The starting design is a 90-residue minibinder modelled against a putative bacterial pterin-4-alpha-carbinolamine dehydratase. All structures and outcomes here are computed, so they are plausible but unverified by measurement.

Target: MNPLDVHTIQQSLENLEGWSYEDDQLRKQYQFGDFSEALAFIVRVGLEAEKESHHPELKNVYNRVEIRLNTHDVGDKVTEKDLRLAGKIDKILR

Starting design: MSEELRKALEEAKEASKNSYEAEELATLVAEFHRKAFKGGVVLITYWPDKGEPIFKLILKGPDGAIEITLRRDPDDPSKWRLEVEPLPLQ

Computed backbone of the complex, before any changes:
Amino acid sequence: MNPLDVHTIQQSLENLEGWSYEDDQLRKQYQFGDFSEALAFIVRVGLEAEKESHHPELKNVYNRVEIRLNTHDVGDKVTEKDLRLAGKIDKILR
Amino acid sequence: MSEELRKALEEAKEASKNSYEAEELATLVAEFHRKAFKGGVVLITYWPDKGEPIFKLILKGPDGAIEITLRRDPDDPSKWRLEVEPLPLQ
């Protein structure tokens, strides 16, 4: 599994609404109506991560959640696993 | 222990007898928080390491806390189970 170059990442982000590439990570922020809605989303993300055997960095403050993705095994760079999980996470809210 | 917390613990223990789809489980956890732990602090931890894959939540409110462990169902990998333990006050 190899790190993706920036051009490939930026191209892939054109198909992922609200995701950005920053500091060798894919990042997206979410805001929910209250903490309980954010908690339900967090649980769904965690379970999807377990299914994919690939885990995000997750930060939650009250009703806000930020997801950050990269791949530790390749020196904390973005890989195809990160793009795949970002797409799966997006489907939680559809 | 408040009556609301006691009821929530009984519901959680009954729920632990079942297996769930991911959406169902997420909804269930959020409802426990809304009903019994509103305004409480949630500490989310998981061990992405080796061993059992574990996704743990601590729902803490003014009257007490519970630890919820979410695991893939060993008999059906498409489903999930929860385990609930009350935590000592303070």
């Amino acid at each position: 599994m190899n790190p993706l170059d920036v051009h490939t990442i930026q191209q892939s982000l054109e198909n992922l609404e609200g995701w950005s590439y920053e500091d060798d990570q894919l990042r997206k922020q979410y805001q929910f109506g209250d903490f309980s809605e954010a908690l339900a989303f967090i649980v769904r993300v965690g379970l999807e991560a377990e299914k994919e055997s690939h885990h995000p960095e997750l930060k939650n403050v009250y009703n806000r959640v930020e997801i950050r993705l990269n791949t530790h095994d390749v020196g904390d760079k973005v890989t195809e696993k990160d793009l795949r999980l970002a797409g799966k996470i997006d489907k939680i809210l559809r | 222990m408040s009556e609301e917390l006691r009821k929530a613990l009984e519901e959680a223990k009954e729920a632990s007898k079942n297996s769930y789809e991911a959406e169902e489980l997420a909804t269930l956890v959020a409802e426990f928080h809304r009903k019994a732990f509103k305004g409480g602090v949630v500490l989310i931890t998981y061990w992405p390491d080796k061993g059992e894959p574990i996704f743990k939540l601590i729902l803490k409110g003014p009257d007490g806390a519970i630890e919820i462990t979410l695991r893939r169902d060993p008999d059906d990998p498409s489903k999930w189970r929860l385990e609930v333990e009350p935590l000592p006050l303070q």

The binder sets its second helix and a four-stranded sheet against a target helix. From the binder's helix, Ala26 meets target Ala40, Val43 and Arg44, while Val29 covers target Leu39 and Val43. Binder His33 lies against target Phe35 and Leu39 and hydrogen-bonds to Ser36, and binder Arg34 forms a salt bridge with target Asp34. Farther along, binder Leu25, Phe55, Leu70 and Trp80 gather around target Leu47.

Each variant is built on the best design so far, the incumbent, and compared with it. Mutations are always in the binder.

## Positions 33 and 54

What happens when His33 to Tyr, in the second helix, is combined with Ile54 to Gly, in a loop?

The modelled interface improves greatly, and this variant becomes the incumbent. Tyr33 keeps histidine's contacts with target Phe35 and Leu39, and binder Arg34 takes over the hydrogen bond to target Ser36. Ile54 had no consistent partner, whereas Gly54 grazes target Glu50. A larger ring may suit the hydrophobic patch, and glycine may let the loop settle, but their contributions cannot be separated.

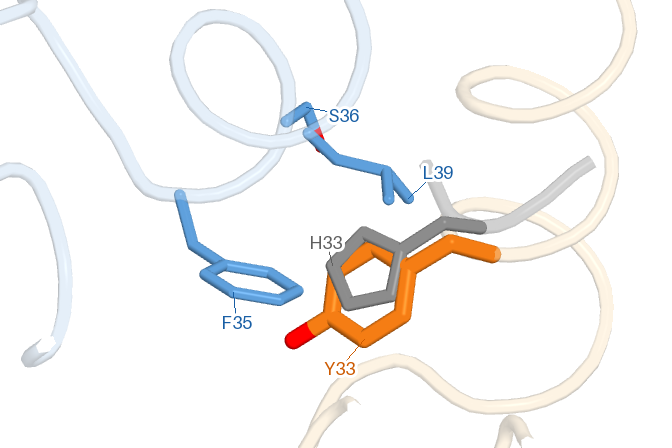
His33 to Tyr beside target Phe35, Ser36 and Leu39, with the old side chain gray, the new one orange and the target's residues blue. These views use one predicted model apiece and draw its polar contacts as dashes; the text counts only contacts that most of the models share.

## Positions 23 and 47

How does the design respond to Glu23 to Tyr, in the second helix, with Trp47 to Gln, in a loop?

The pair is predicted to be highly advantageous, and both mutations are carried forward. The contacts hardly explain why. Position 23 only brushes target Arg44, before and after. Trp47 covered target Gly46, Ala49, His55 and Pro56, of which glutamine retains only His55. Elsewhere, binder Leu25 gains contact with target Leu47, and binder Leu59 with target Phe35 and Leu39.

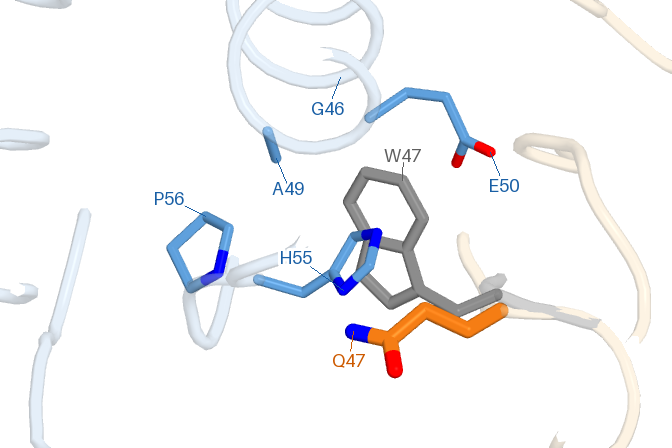
Trp47 to Gln near target Gly46, Ala49, His55 and Pro56.

## Positions 33 and 47

What follows from Tyr33 to Phe together with Gln47 to Glu?

The modelled interface deteriorates sharply, so the incumbent stays. Phe33 touches target Phe35, Ser36 and Leu39 just as tyrosine does in the incumbent, but Glu47 loses glutamine's contact with target His55. A negative charge may be unwelcome near target Glu50, although the missing hydroxyl at 33 could also matter.

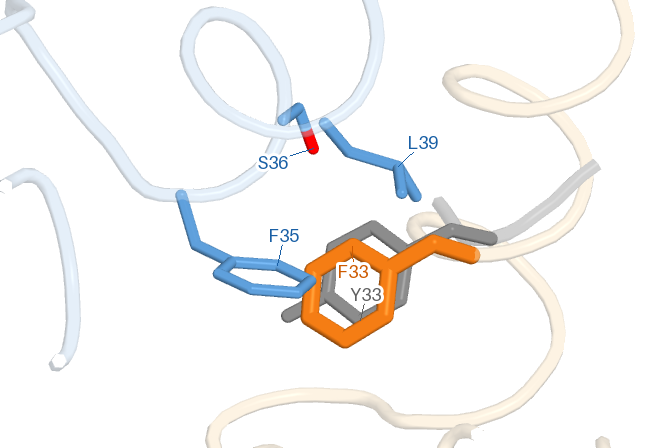
Tyr33 to Phe beside target Phe35, Ser36 and Leu39.

## Position 26

What does Ala26 to Val do in the second helix?

This mutation is predicted to be severely damaging and is discarded. Valine meets the same target residues as alanine: Ala40, Val43 and Arg44. However, binder Tyr33 loses target Ser36, and binder Leu59 loses target Phe35 and Leu39. Valine branches close to the backbone and is a poorer helix former, so it may disturb how the two helices sit together.

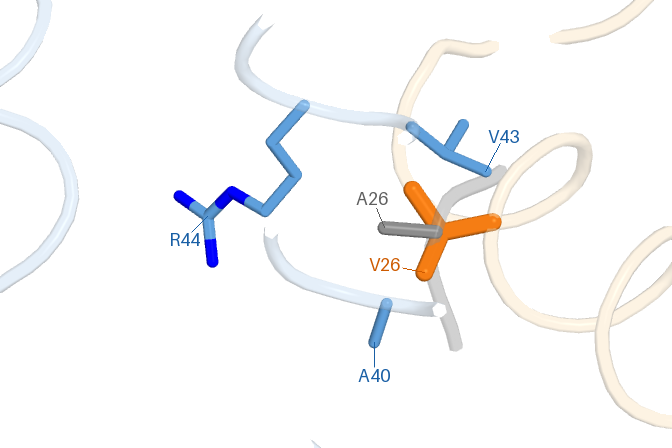
Ala26 to Val facing target Ala40, Val43 and Arg44.

## Positions 23 and 70

How does Tyr23 to His fare alongside Leu70 to Phe, in the third strand?

The modelled interface deteriorates greatly, and neither mutation is kept. His23 remains at the fringe of target Arg44, and Phe70 touches target Val43 and Leu47, as leucine did. Binder Leu59 again parts from target Phe35 and Leu39. The rigid ring at 70 might shift the sheet, but the change at 23 could equally be responsible.

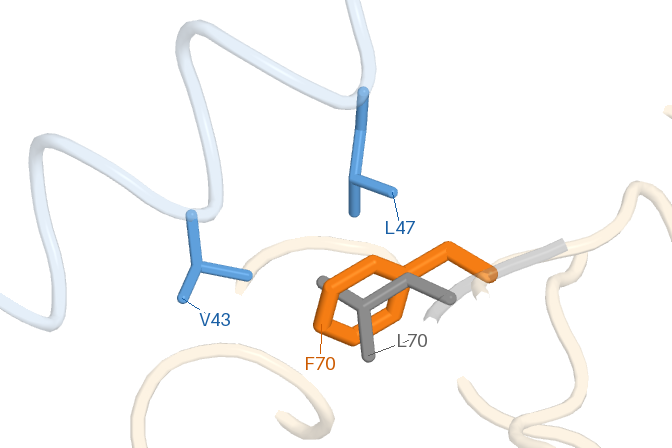
Leu70 to Phe next to target Val43 and Leu47.

## Positions 25 and 70

What is the effect of Leu25 to Arg, in the second helix, with Leu70 to Gly?

Together they are predicted to be very damaging, and the incumbent stands. The model can no longer place the binder reliably, so the new contacts are unknown. Both leucines lay against target Leu47, with Leu70 also reaching target Val43. Adding a charge and removing a side chain plausibly dismantles this hydrophobic cluster.

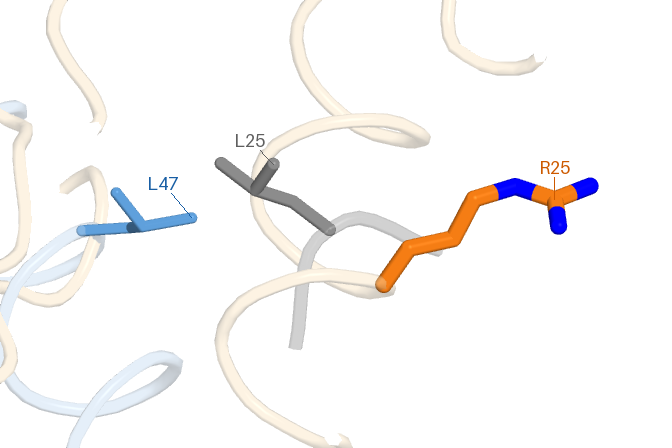
Leu25 to Arg near target Leu47, with the variant superimposed on the incumbent's pose.

## Positions 45 and 80

What comes of two strand mutations, Thr45 to Trp and Trp80 to Leu?

The modelled interface deteriorates heavily, leaving no trustworthy arrangement, and the variant is dropped. Thr45 only skimmed target Ile42 and Leu58, while Trp80 spread across target Leu47, Glu50 and Lys51. Leucine probably cannot span that surface, and tryptophan may not fit at 45. Either could account for the result.

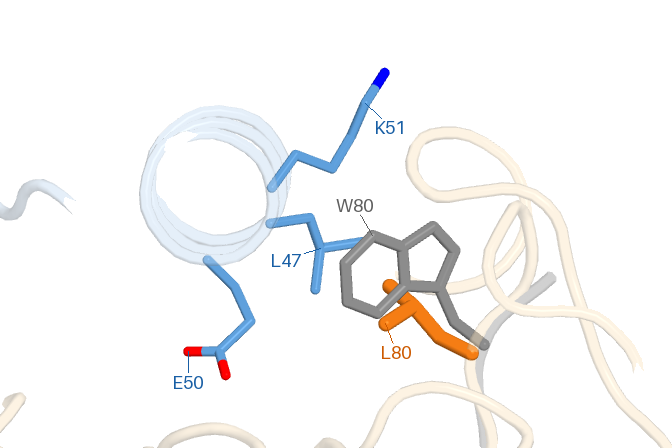
Trp80 to Leu near target Leu47, Glu50 and Lys51, overlaid on the incumbent's pose.

## Positions 26 and 30

What happens to the second helix's fit with Ala26 to Pro and Ala30 to Leu?

The pair is predicted to be tolerated, with essentially no change, so the incumbent is retained. Pro26 keeps alanine's contacts with target Ala40, Val43 and Arg44. Leu30 rests against target Ser36 and Leu39, which alanine only grazed, while binder Leu59 loses its target contacts. Proline usually strains a helix, but it is compact, and the added packing at 30 may offset any cost.

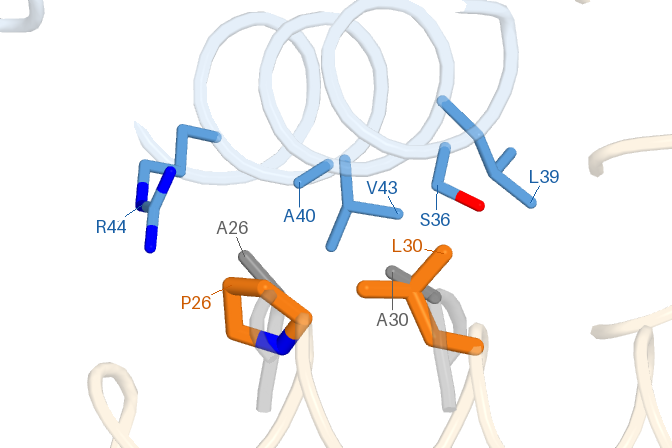
Ala26 to Pro and Ala30 to Leu along target Ser36, Leu39, Ala40, Val43 and Arg44.

## Position 47

What does Gln47 to Trp, a return to the starting residue, do?

The modelled interface improves, making this variant the incumbent. Glutamine touched only target His55. Tryptophan covers target Gly46, Ala49, His55, Pro56 and Leu58 and hydrogen-bonds to the backbone of Gly46. Its broad ring probably fills the space left by a glycine in the target helix, while the ring NH supplies a donor.

This design differs from the first variant only by Glu23 to Tyr, yet comes out well ahead. The earlier gain therefore traces to Tyr23, despite its faint contact.

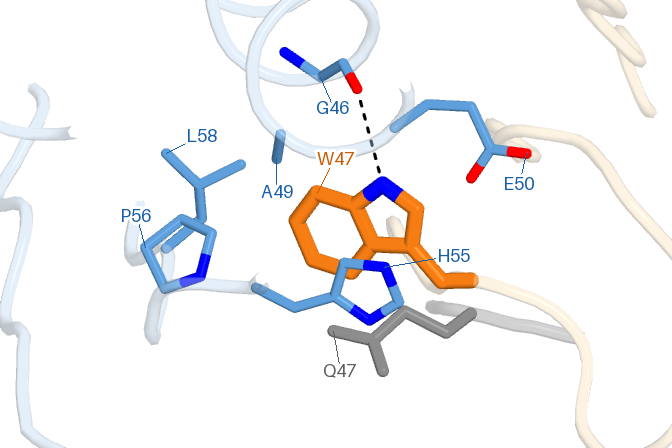
Gln47 to Trp among target Gly46, Ala49, His55, Pro56 and Leu58.

## Positions 30 and 53

How does the design take Ala30 to Met with the loop mutation Pro53 to Tyr?

The combination is predicted to be strongly damaging and is set aside. In this incumbent, the backbone of Ala30 hydrogen-bonds to target Ser36. Met30 trades that bond for side-chain contact with target Ser36 and Ala40. Pro53 brushed target Glu50, but Tyr53 finds no lasting partner. Since leucine was tolerated at 30 in another pairing, bulk alone is an incomplete explanation, and losing proline's rigidity may contribute.

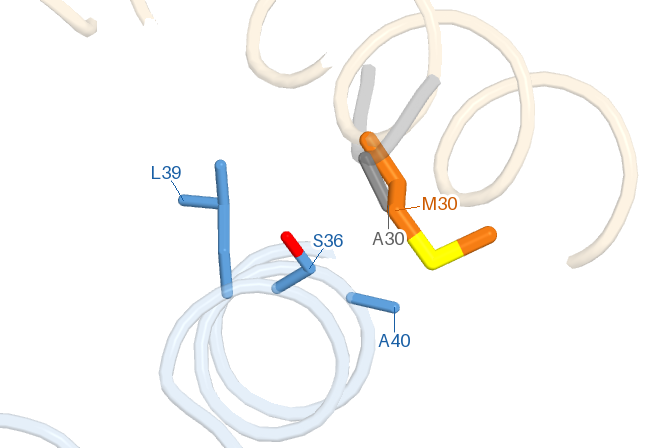
Ala30 to Met beside target Ser36, Leu39 and Ala40.

## Positions 30 and 54

What results from Ala30 to Trp together with Gly54 to Tyr?

The modelled interface deteriorates drastically, with no dependable placement of the binder, and the incumbent remains. Both original residues made backbone hydrogen bonds, Ala30 to target Ser36 and Gly54 to target Glu50. Such bonds require close approach, which a large ring at either position could obstruct.

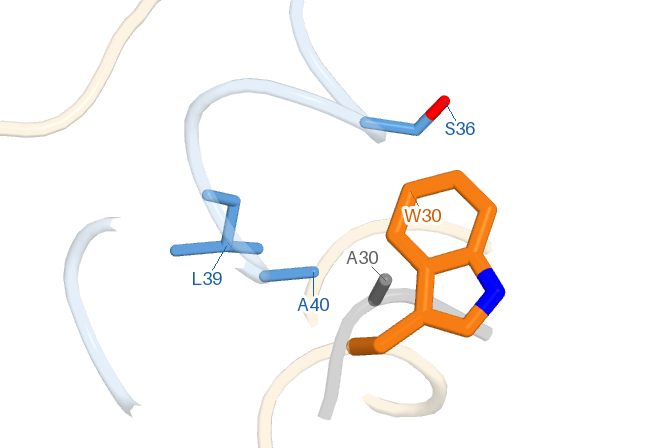
Ala30 to Trp near target Ser36, Leu39 and Ala40.

## Position 59

What does Leu59 to His do in the second strand?

It is predicted to be highly damaging and is not adopted. Leucine lay against target Phe35, whereas histidine merely grazes target Leu39. Binder Val41 also loses target Phe35, and binder Leu43 loses target Ile42. A polar ring seems a poor substitute for leucine in this hydrophobic cluster.

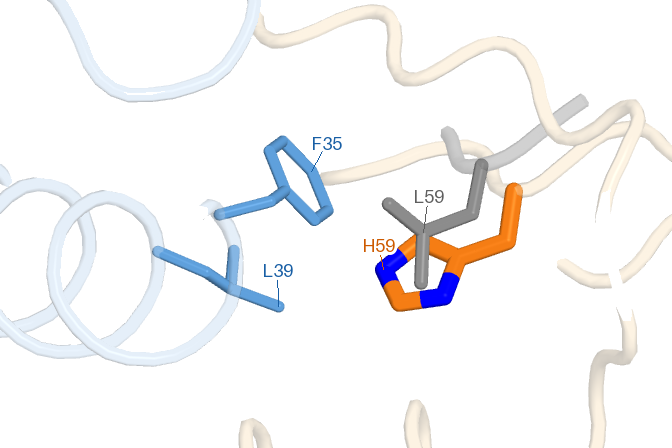
Leu59 to His near target Phe35 and Leu39.

## Positions 41 and 72

How do Val41 to Trp, in a loop, and Arg72 to Trp, in the third strand, fare together?

The modelled interface deteriorates by a wide margin, so both are discarded. Trp41 keeps valine's contact with target Phe35 and adds target Tyr62, and Trp72 touches target Lys51, as arginine did. Yet binder Trp47 loses its hydrogen bond to target Gly46. The added bulk may nudge the binder out of position, so extra contact need not mean a better fit.

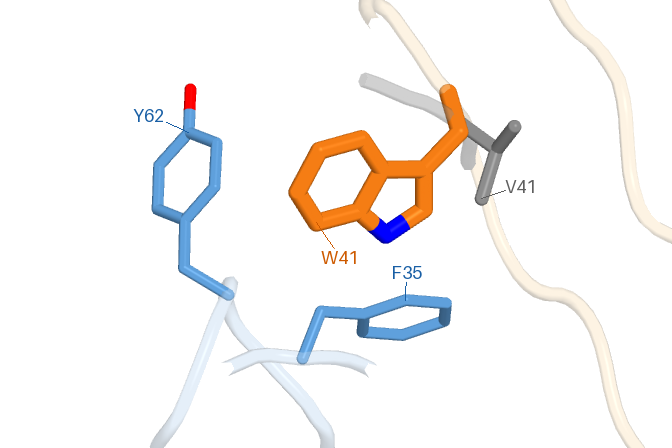
Val41 to Trp beside target Phe35 and Tyr62.

## Positions 33 and 72

What follows when Tyr33 to Asn is paired with Arg72 to Met?

This variant is predicted to be very damaging, and the incumbent is unchanged. Asn33 still touches target Phe35 and Leu39 and now hydrogen-bonds to Ser36, while Met72 has only a faint contact with target Lys51. Binder Arg34 loses its bond to target Ser36, and binder Trp47 its bond to target Gly46. Asparagine probably shields the hydrophobic patch less well than tyrosine, though its effect is not isolated.

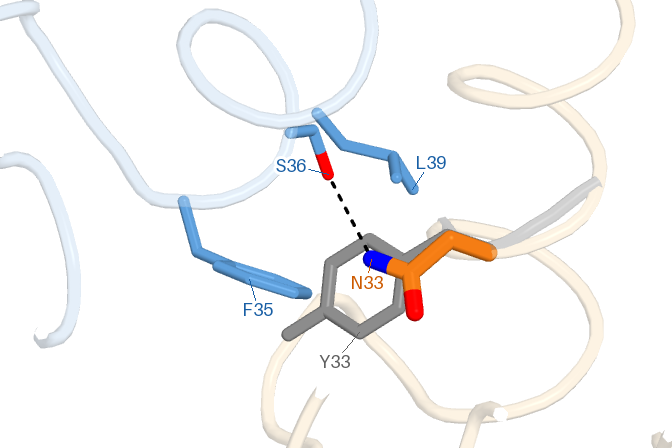
Tyr33 to Asn beside target Phe35, Ser36 and Leu39.

## Position 25

What is the effect of Leu25 to His alone?

The modelled interface deteriorates severely, the binder's placement becomes uncertain, and leucine stays. In this incumbent Leu25 only skims target Val43 and Leu47, so direct contact explains little. It may instead support the binder's own hydrophobic core, which would also fit the result of the variant carrying arginine here.

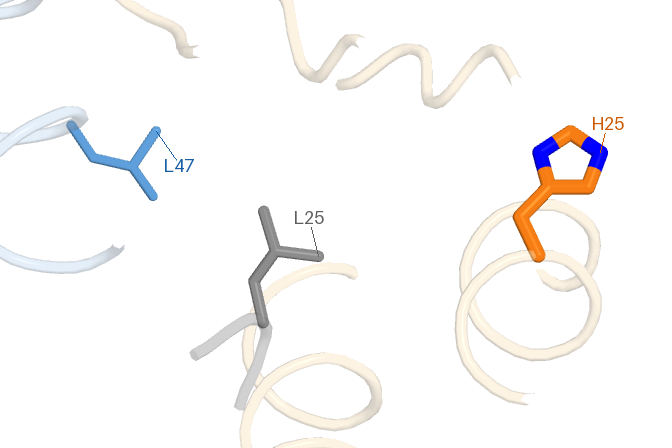
Leu25 to His near target Leu47, with the variant superimposed on the incumbent's pose.

## Position 55

What does Phe55 to Tyr do in the second strand?

The mutation is predicted to be severely damaging and is rejected. Phenylalanine sat against target Ile42 and Gly46, but with tyrosine the model finds no reliable arrangement. The only addition is a hydroxyl, which may lack room or a hydrogen-bond partner in this nonpolar spot.

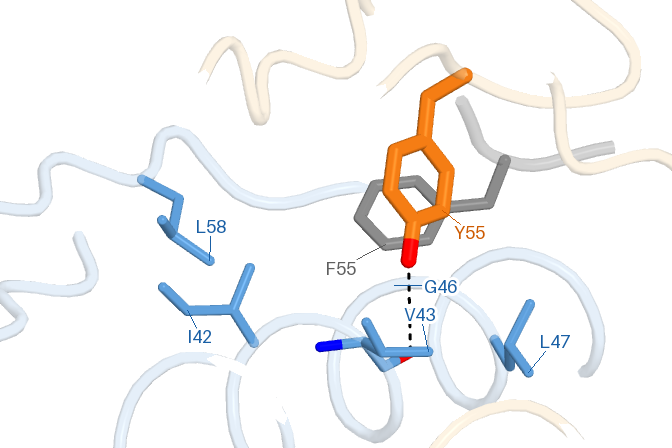
Phe55 to Tyr among target Ile42, Val43, Gly46, Leu47 and Leu58.

## Positions 26 and 80

What happens with Ala26 to Tyr and Trp80 to Met?

The modelled interface deteriorates markedly, and the incumbent holds. Tyr26 meets target Ala40, Val43 and Arg44, like alanine. Met80 keeps target Leu47 but gives up Glu50 and Lys51, and binder Tyr33 and Arg34 both part from target Ser36. Crowding at 26 and reduced coverage at 80 are both plausible causes.

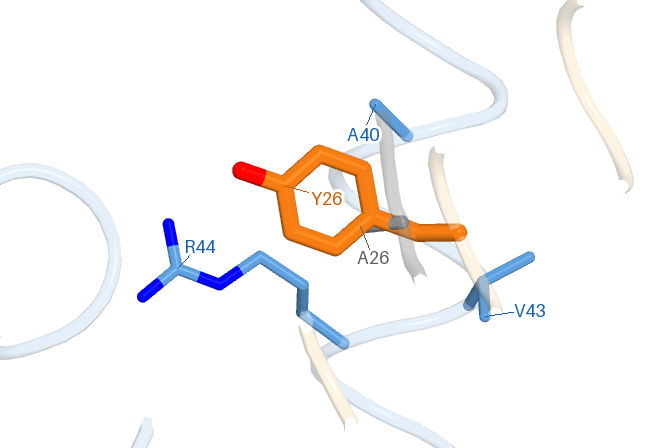
Ala26 to Tyr facing target Ala40, Val43 and Arg44.

## Positions 29 and 47

How does the design respond to Val29 to Gln, in the second helix, with Trp47 to Tyr?

The pair is predicted to be heavily damaging, leaves the binder's position unresolved, and is not kept. Val29 covered target Leu39 and Val43, where a polar amide would probably be costly to bury. Tyrosine also lacks the ring NH with which Trp47 can bond to target Gly46. Since even glutamine at 47 allowed a well-placed binder, position 29 is the likelier cause, though this is untested.

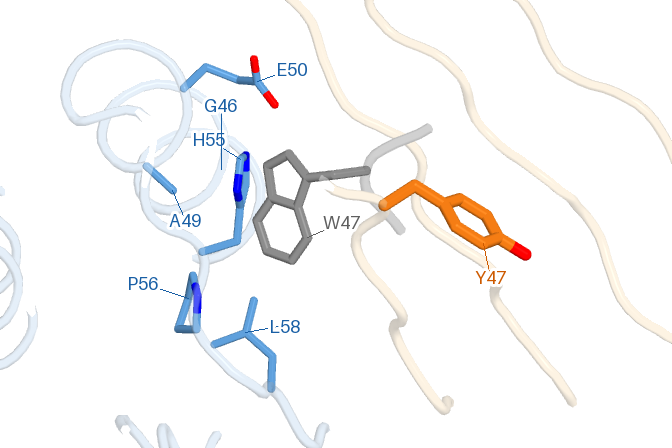
Trp47 to Tyr near target Gly46, Ala49, His55, Pro56 and Leu58.

## What this target wants

The best design overall carries Glu23 to Tyr, His33 to Tyr and Ile54 to Gly, with tryptophan restored at 47. Its modelled interface is confidently placed and greatly improved over the start.

Final design: MSEELRKALEEAKEASKNSYEAYELATLVAEFYRKAFKGGVVLITYWPDKGEPGFKLILKGPDGAIEITLRRDPDDPSKWRLEVEPLPLQ

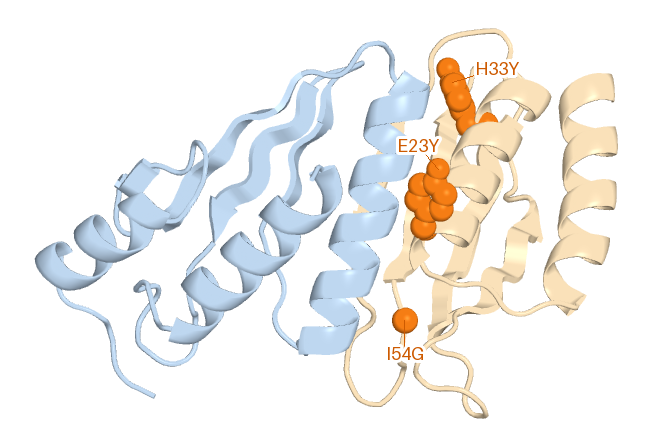
The final complex, with the target pale blue, the binder pale orange and the side chains that differ from the start as orange spheres.

The predictions favor hydrophobic cover along the target helix. Around target Phe35, Leu39 and Ile42, that means binder Tyr33, Val41, Leu43 and Leu59, with binder Arg34 hydrogen-bonding to target Ser36. Around target Val43 and Leu47, it means aliphatic residues at binder positions 29 and 70, with Leu25 nearby.

The predictions also favor specific aromatics: binder Phe55 against target Ile42 and Gly46, Trp47 between target Gly46 and the His55 loop, and Trp80 across target Leu47, Glu50 and Lys51, with Arg72 beside it. Tyr23 is favored for reasons its contacts do not reveal. Where the chains come close, small residues do well: alanine at binder positions 26 and 30 and glycine at 54, although Pro26 with Leu30 is tolerated.

The clearest things to avoid, each predicted to be damaging alone, are valine at 26, histidine at 25 or 59, and tyrosine at 55. Paired mutations also argue, less conclusively, against large rings at the close approaches, a polar residue at 29 and a smaller one at 80.